# Shaping a nanobody against a bacterial PIN domain protein

The target, a bacterial PIN domain-containing protein: MKVVFDSNILIAALLFPGGRAEAAVANILDGVDDLLISRPIIQEVLSVLATKFSRDKEEFSRVAVVLGEMGELVEPSRRLSVFRDEPDNRILECAVEGEAEAIVTGDKTMLAVGEYEGIRLITLADYLGKPRGGKKRRP

The starting nanobody (VHH): QWQLVESGGGLVQAGGSLRLSCTASGFISRSVRVGWYRQTAGNEREWVAFITVLGFLIYADSVKGRFTISRDNAKNTVYLQMNSLKPEDTAVYYCAAYSYLSRESSWGQGTPVTVSS

The predicted pose of the binder on its target:
């Protein structure tokens, strides 16, 4: 499945081991799903790390490389104004350009939309609860 | 599924250094969280340091600046360099790995570290 992750999911996976965000990234690293990412999404991750978590400049270069190598870099050609919060529009633009099947987000405004141009907007819990390859834990 | 084998523990004076090694048998996928825990007598295991699945190094506050975790993928080995050791660092140190693919954990047998004052 081709997916876009909300910037907050990527930030959580970078900083906090053992959580749902790290499990979501593991699906990408194991080739279960394909991540679509864009320079605006990477820039938002770096900005939050710099302003809220006091991370150093060496980590920023490494973050940018890791994120770009993990996902398929998409260059959006459309500028959308669906959401009042501009970073949410950058996420949607990445998904539209890359023809994503889903956007994984915790943002209530995005989740209220539910679907945009065939792209589902789903929670991290819903993303992780859906089996890939048909295998589930025992009932 | 994997076997993890720790080594490098022992007795050291306060202010000294040790390097712990953890070697895994078998294949380790990219989606494996690996790290070090420690356990003092009568207490639960506490985390010490991790390498996240994206390769970030995360440390407990009590060891920041003194301990360094690293990995050698060619040797399938994770290291914990412990510098400026304190008596409070005395514990059994465990290597642990969690696979998001198989959803299974693996633990080593533990390597004792004693820091004398």
């Amino acid at each position: 499945m081709k997916v876009v992750f909300d910037s907050n999911i990527l930030i959580a996976a970078l900083l906090f081991p053992g959580g749902r965000a790290e499990a979501a990234v593991a699906n990408i690293l194991d080739g279960v799903d394909d991540l679509l990412i864009s320079r605006p999404i990477i820039q938002e991750v770096l900005s939050v790390l710099a302003t809220k978590f006091s991370r150093d400049k060496e980590e920023f270069s490494r973050v940018a490389v890791v994120l770009g190598e993990m996902g398929e870099l998409v260059e959006p050609s459309r500028r959308l104004s669906v959401f009042r919060d501009e970073p949410d529009n950058r996420i949607l633009e990445c998904a539209v350009e890359g023809e994503a099947e889903a956007i994984v987000t915790g943002d209530k405004t995005m989740l209220a939309v539910g679907e945009y141009e065939g792209i589902r907007l789903i929670t991290l819990a819903d993303y992780l609860g859906k089996p890939r390859g048909g295998k589930k834990r025992r009932p | 599924q994997w076997q993890l084998v720790e080594s490098g523990g022992g007795l050291v004076q306060a202010g000294g250094s040790l390097r712990l090694s953890c070697t895994a048998s078998g294949f380790i996928s990219r989606s494996v969280r690996v790290g070090w825990y420690r356990q003092t007598a009568g207490n639960e295991r506490e985390w010490v340091a991790f390498i996240t699945v994206l390769g970030f190094l995360i440390y407990a506050d009590s060891v920041k600046g003194r301990f360094t975790i690293s990995r050698d993928n060619a040797k399938n080995t994770v290291y914990l360099q412990m510098n400026s050791l304190k008596p409070e660092d005395t514990a059994v140190y465990y290597c642990a790995a969690y696979s998001y693919l198989s959803r299974e954990s693996s633990w080593g047998q533990g390597t004792p570290v004693t820091v004398s004052s």

The site is largely helical. The target offers a nonpolar surface that includes L14, L15, V25, L29, V66 and M70, along with the acidic residues E22, D30 and E59 and loops carrying P17, G18, F53 and R55. The nanobody meets it with all three binding loops, CDR1, CDR2 and CDR3. Numbering is sequential along each chain and follows no antibody scheme.

Every structure here is computed, and each swap's effect is inferred from those predictions, not measured. Each variant is built on the best design so far, the incumbent, and compared with it. Swaps are always in the binder.

1. What does R33V do in CDR1, where the arginine forms a salt bridge with target E22? Computed binding goes down, and the starting design remains the incumbent. The variant cannot be placed reliably on the target, so its contacts are unknown. Valine is short and uncharged, which makes the missing charge pair a likely cause.

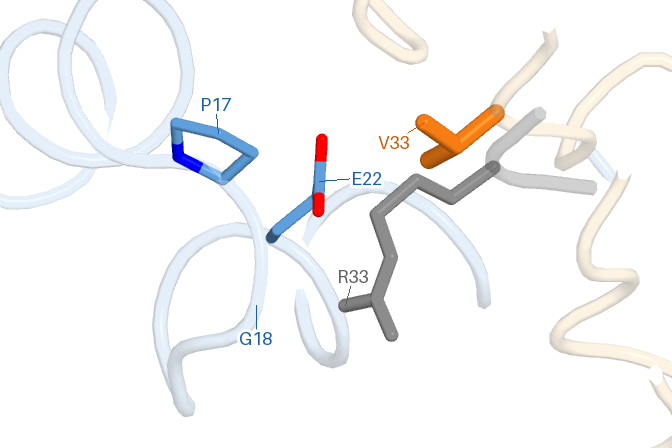
R33V near target P17, G18 and E22, with the old side chain gray, the new one orange and target residues blue. Only one of the repeated predictions is pictured each time, with dashes for its possible hydrogen bonds; the text goes by what most predictions agree on, which may be fewer bonds.

2. Binder L54, in CDR2, rests against target A13, L14, V25, V66 and M70. How does L54Y fare? It is predicted to be deleterious and is dropped. No dependable binding arrangement emerges, but these neighbours are all nonpolar, and a larger ring tipped with a hydroxyl plausibly suits them less well than leucine.

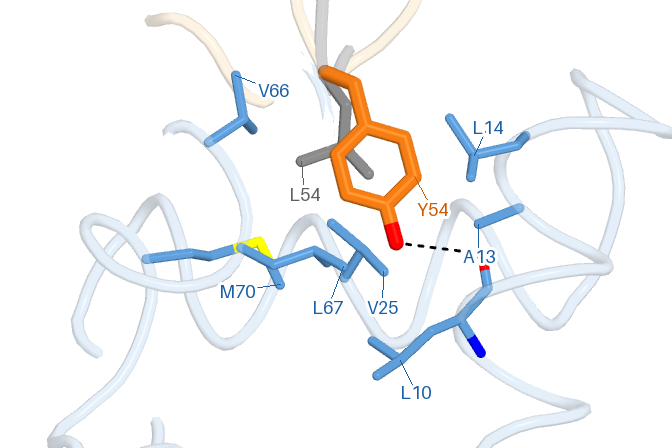
L54Y among target residues including L14, V25, V66 and M70.

3. What happens when V53I and S105E come together? Binder V53, in CDR2, touches target E22, V25 and L29 and makes a backbone hydrogen bond to E22, while S105, in CDR3, has no lasting target contact. The pair brings a predicted gain and becomes the incumbent. I53 lacks that hydrogen bond but additionally reaches target A26, binder F56 picks up target L15, and E105 finds no steady partner. Isoleucine's extra carbon may fill the space better, although neither swap is tested alone.

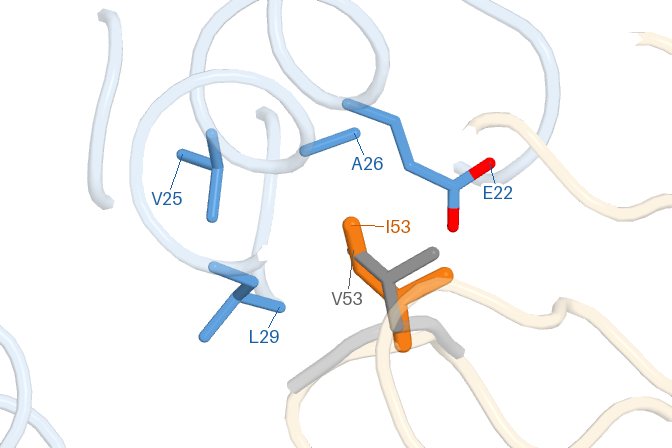
V53I beside target E22, V25, A26 and L29.

4. In CDR2, T52 only grazes target A13, L14 and E22. What follows from T52G? The modelled interaction gets stronger, and the swap is kept. Glycine merely brushes target P17 and E22, but the backbone hydrogen bond from binder position 53 to E22 returns. Removing the side chain may let the loop settle more comfortably against the helix.

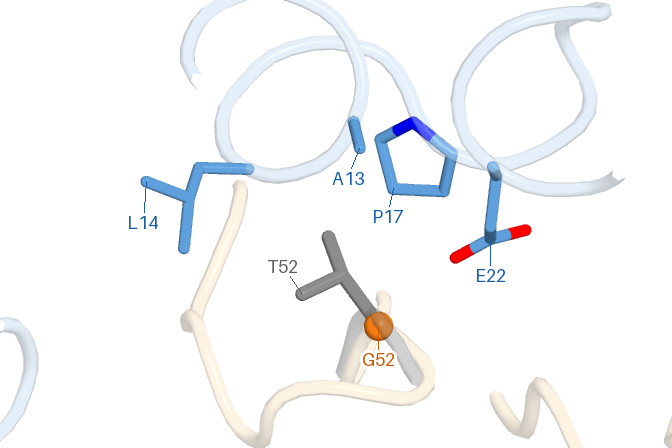
T52G with target A13, L14, P17 and E22.

5. How about R33A with G52S? Binder R33 now lies against target P17 and G18 as well as pairing with E22, and G52 skims P17 and E22. The predicted loss is large, and neither swap is kept. The complex is too uncertain to read. Losing the arginine's charge probably hurts, as with R33V, and restoring a side chain at 52 may add to the cost.

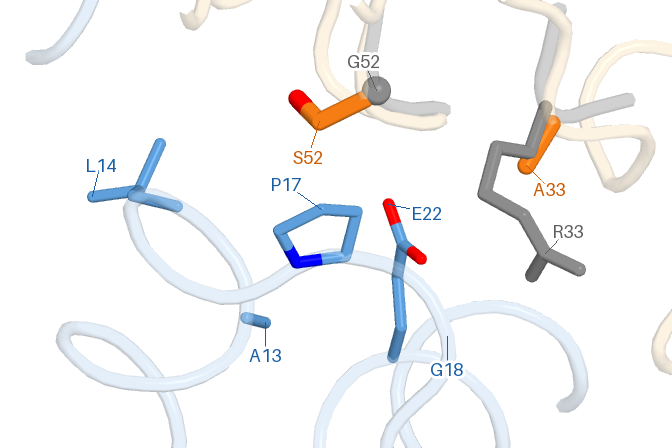
R33A and G52S near target residues including P17, G18 and E22.

6. Binder S31 touches target A26 and hydrogen-bonds to D30, while binder Y100 lies on target E22, A23 and A26 and hydrogen-bonds to E22. What do S31H and Y100I do together? Computed binding falls sharply, so the incumbent stays. H31 touches target L29, I100 retains E22 and A26, and both hydrogen bonds vanish. Binder I53 also loses part of its hold. New contacts form elsewhere in CDR2, but they seem not to repay the lost bonds to the two acids. The blame cannot be divided between the swaps.

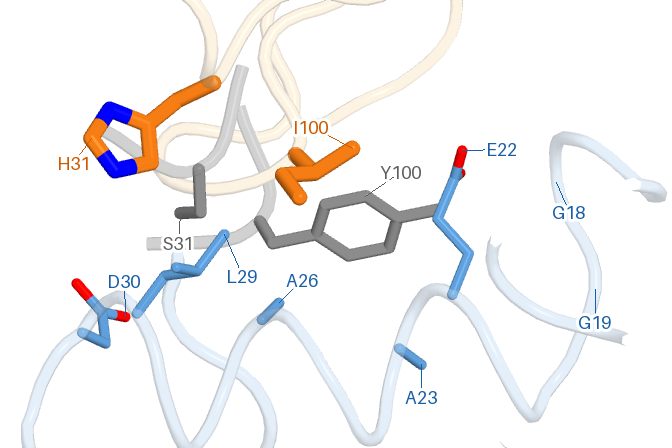
S31H and Y100I with target residues including E22, A26, L29 and D30.

7. What comes of S31Q with L57Y, replacing the serine bonded to target D30 and a CDR2 leucine that just reaches target R55? The variant underperforms badly in silico and is discarded. It yields no trustworthy structure. Glutamine can donate hydrogen bonds but may be too long for serine's place, and the bulky tyrosine could equally be responsible.

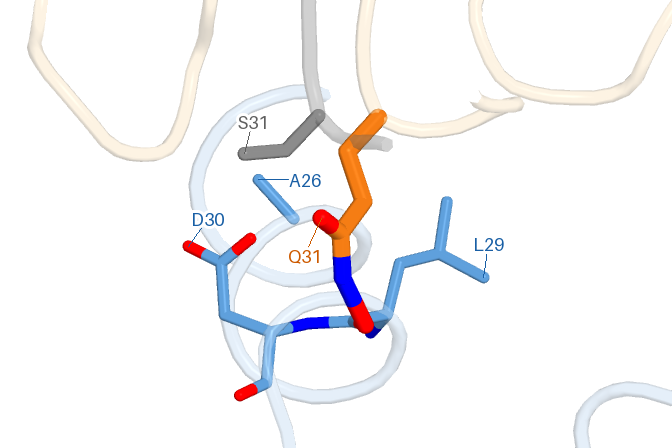
S31Q beside target A26, L29 and D30.

8. E104, in CDR3, makes no persistent contact with the target. What is the effect of E104Y? It is a predicted loss, and glutamate stays. Y104 has no stable partner either, although binder F50 gains target P17 and binder Y100 bonds to the backbone of target G18. These contacts do not explain the result.

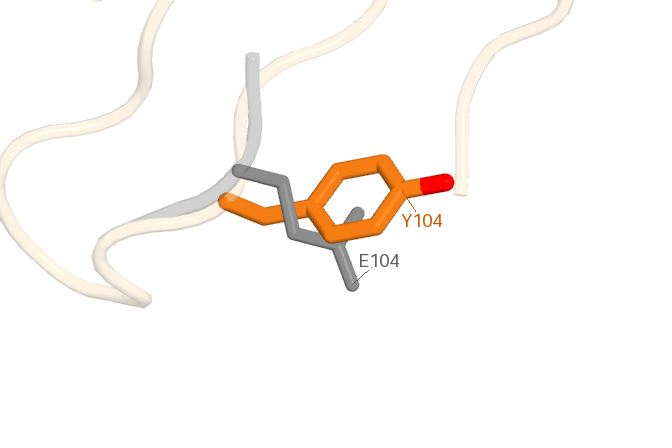
E104Y, with no target residue close enough to be drawn.

9. How does R33P fare in place of the arginine that spans target P17, G18 and E22? The modelled interaction gets weaker, and the swap is dropped. Proline touches E22 but cannot form a salt bridge. Binder S31 also loses target A26, and I53 loses its backbone bond to target E22. Like the valine and alanine variants, this points to a need for a long, positive side chain.

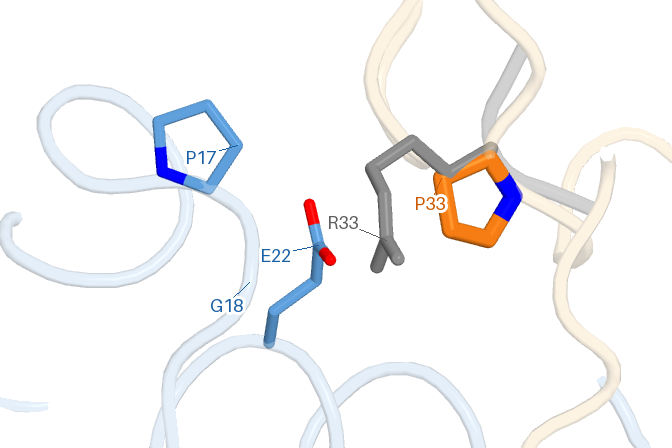
R33P next to target P17, G18 and E22.

10. What if L57F accompanies Y100F? Binder L57 hardly meets target R55, whereas Y100 both lies along the helix and hydrogen-bonds to target E22. The pair is predicted to be strongly deleterious and is set aside. F100 still covers target E22, A23 and A26 but has no hydroxyl to bond with. F57 makes a backbone bond to target R55, while binder I53 loses its own to E22. The missing hydroxyl is a plausible cause, though L57F may contribute.

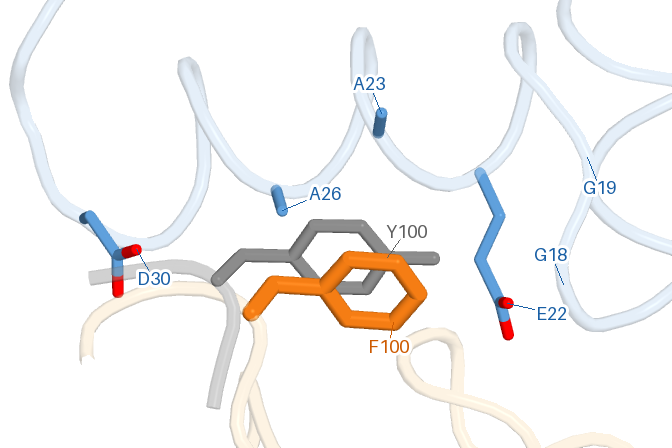
Y100F with target residues including E22, A23 and A26.

11. Binder F56, in CDR2, now contacts target L14, L15, R55, E59 and V63, and its neighbour L57 grazes R55. What do F56I and L57E bring? The combination is predicted to be about neutral, leaving the incumbent in place. I56 keeps only target L14 and E59, and E57 lightly touches target R55 and R62. A smaller nonpolar residue may suffice at 56, or an acid near two arginines may offset the reduced packing.

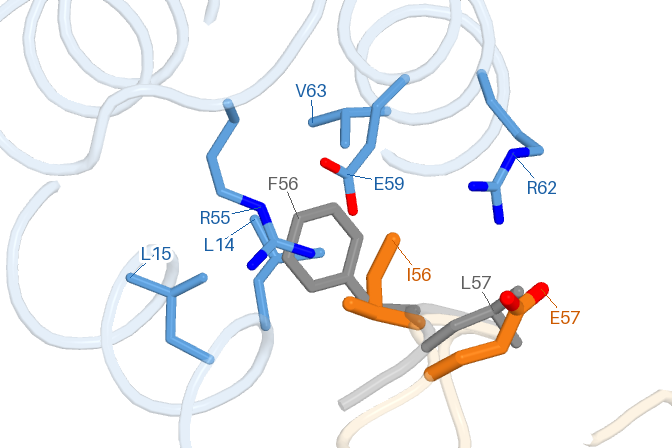
F56I and L57E near target residues including L14, R55, E59 and R62.

12. What does L57G do, removing the side chain at this marginal contact with target R55? Computed binding goes up, and the variant becomes the incumbent. G57 still only brushes R55, while binder F50 gains contact with target P17. Glycine may give CDR2 freedom to adjust. The F50 contact is not a sufficient explanation, since it also appears in variants 6 and 8.

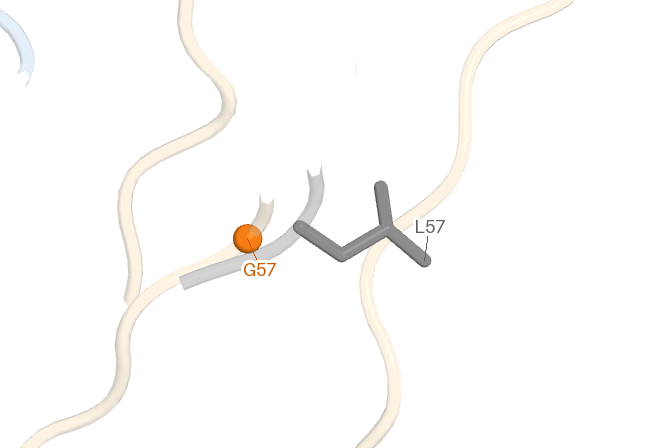
L57G, with no target residue near enough to show.

13. I28, in CDR1, has no regular partner on the target. How does I28L compare? It outperforms the incumbent in silico and is carried forward. L28 likewise has no regular partner, but binder R33 now packs against target E22 in addition to their salt bridge. The different branching may act indirectly, through the shape of CDR1.

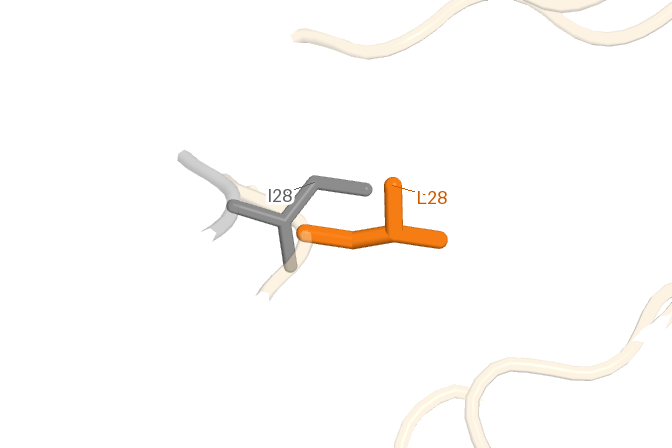
I28L, with no target residue within drawing range.

14. Binder I53 sits against target E22, V25, A26 and L29, with a backbone bond to E22. What happens with I53F? The modelled interaction gets much weaker, and isoleucine is retained. The new ring touches target A13, V25, L29 and M70, the backbone bond disappears, and the nanobody shifts. Binder L54 trades target V25 and M70 for V63 and L67. The ring appears too large, displacing its neighbour.

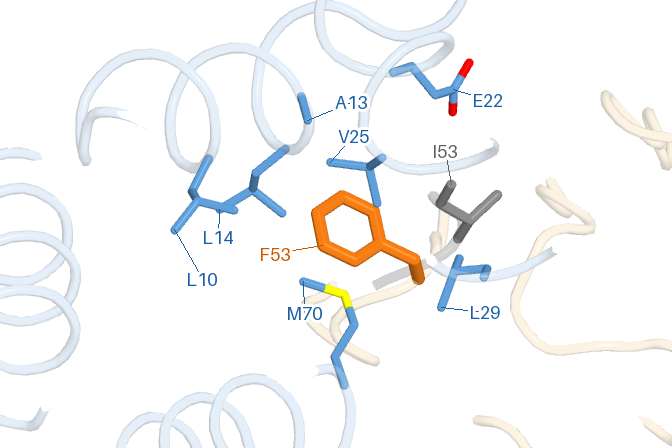
I53F among target residues including A13, V25, L29 and M70.

15. What results from R103G, at a CDR3 position with no sustained target contact? Computed binding drops, and the arginine stays. G103 scarcely touches target K136, while binder R33 loses its salt bridge to target E22 and binder F56 loses target F53. A more flexible CDR3 might unsettle the other loops, so an indirect effect seems likely.

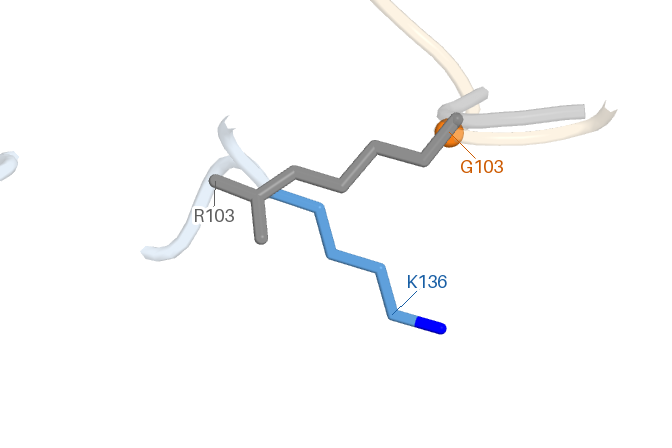
R103G with target K136.

16. In the incumbent, F56 lies against target L14, L49, F53, R55 and E59. What does F56N change? It gives a predicted loss and is not kept. Asparagine touches target L14 and hydrogen-bonds to its backbone, but gives up the other partners. That bond apparently cannot replace broad nonpolar packing, some of which isoleucine could still supply in variant 11.

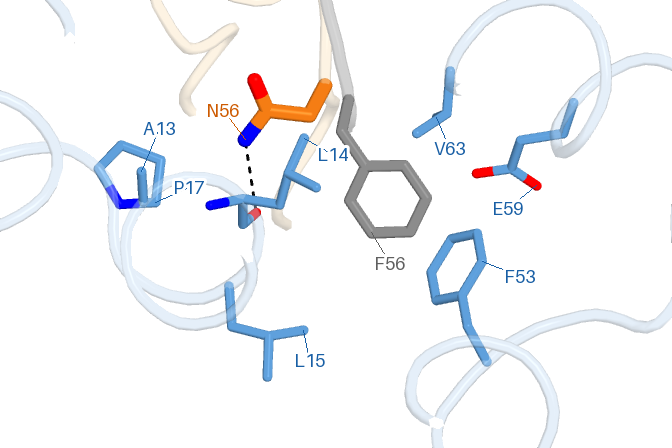
F56N near target residues including L14, F53 and E59.

17. How does I53L fare at the position that meets target E22, V25, A26 and L29? It underperforms in silico, and the incumbent stands. Leucine keeps the same partners and the backbone bond, so its own contacts do not explain the loss. Elsewhere, binder R33 loses its packing against target E22, and binder R103 approaches the like-charged target R132. Branching close to the backbone, shared by valine and isoleucine, may suit this spot better.

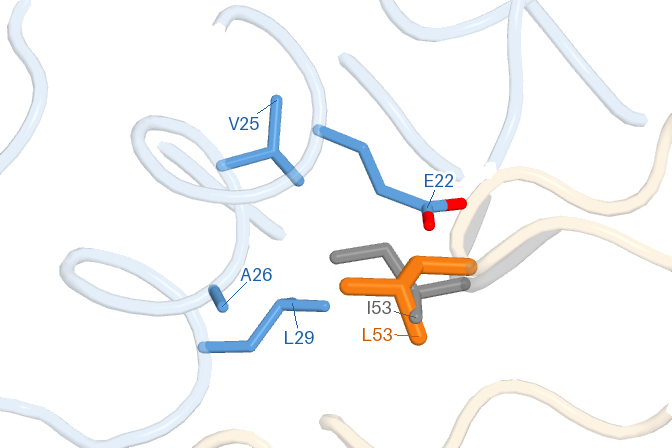
I53L beside target E22, V25, A26 and L29.

18. What do G52N and F56N do together? Binder G52 skims target P17 and E22, and F56 covers the patch around target L14 and F53. The predicted loss is large, and both swaps are rejected. No reliable complex is obtained. Since F56N alone costs less against the same incumbent, G52N probably adds harm, perhaps by crowding the loop.

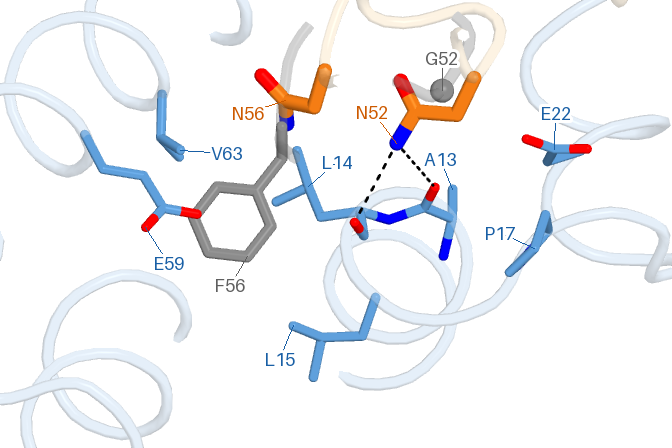
G52N and F56N with target residues including L14, P17, E22 and E59.

The best design overall is variant 13, which carries I28L, T52G, V53I, L57G and S105E. It far outperforms the starting nanobody in silico, and its interface is predicted with confidence.

Its sequence: QWQLVESGGGLVQAGGSLRLSCTASGFLSRSVRVGWYRQTAGNEREWVAFIGILGFGIYADSVKGRFTISRDNAKNTVYLQMNSLKPEDTAVYYCAAYSYLSREESWGQGTPVTVSS

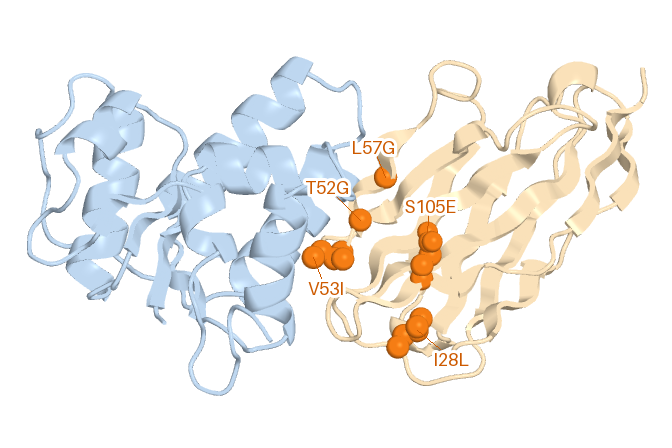
The whole final complex, with the target pale blue, the binder pale orange and side chains that differ from the start as orange spheres.

What does this target want from a binder? The predictions favor several partners for target E22: arginine at binder position 33 for the salt bridge, tyrosine at 100 for a hydrogen bond, and the backbone at 53. A small serine at 31 serves target D30. The evidence for positions 31 and 100 is less direct, because both change only in paired swaps.

For the target's nonpolar surface, the predictions favor a closely fitted CDR2, with isoleucine at 53, leucine at 54 and a hydrophobic residue such as phenylalanine at 56, supported by binder F50 and I58. Glycine is preferred at 52 and 57, and in the final model G57 makes a backbone hydrogen bond to target R55.

The changes to avoid, by these predictions, are removing the charge at binder position 33, putting aromatic rings at 53 or 54, rebranching 53 to leucine, placing asparagine at 56 and restoring a side chain at 52. Binder positions without steady target contact also deserve care, since computed binding favors leucine at 28 and keeping R103 and E104.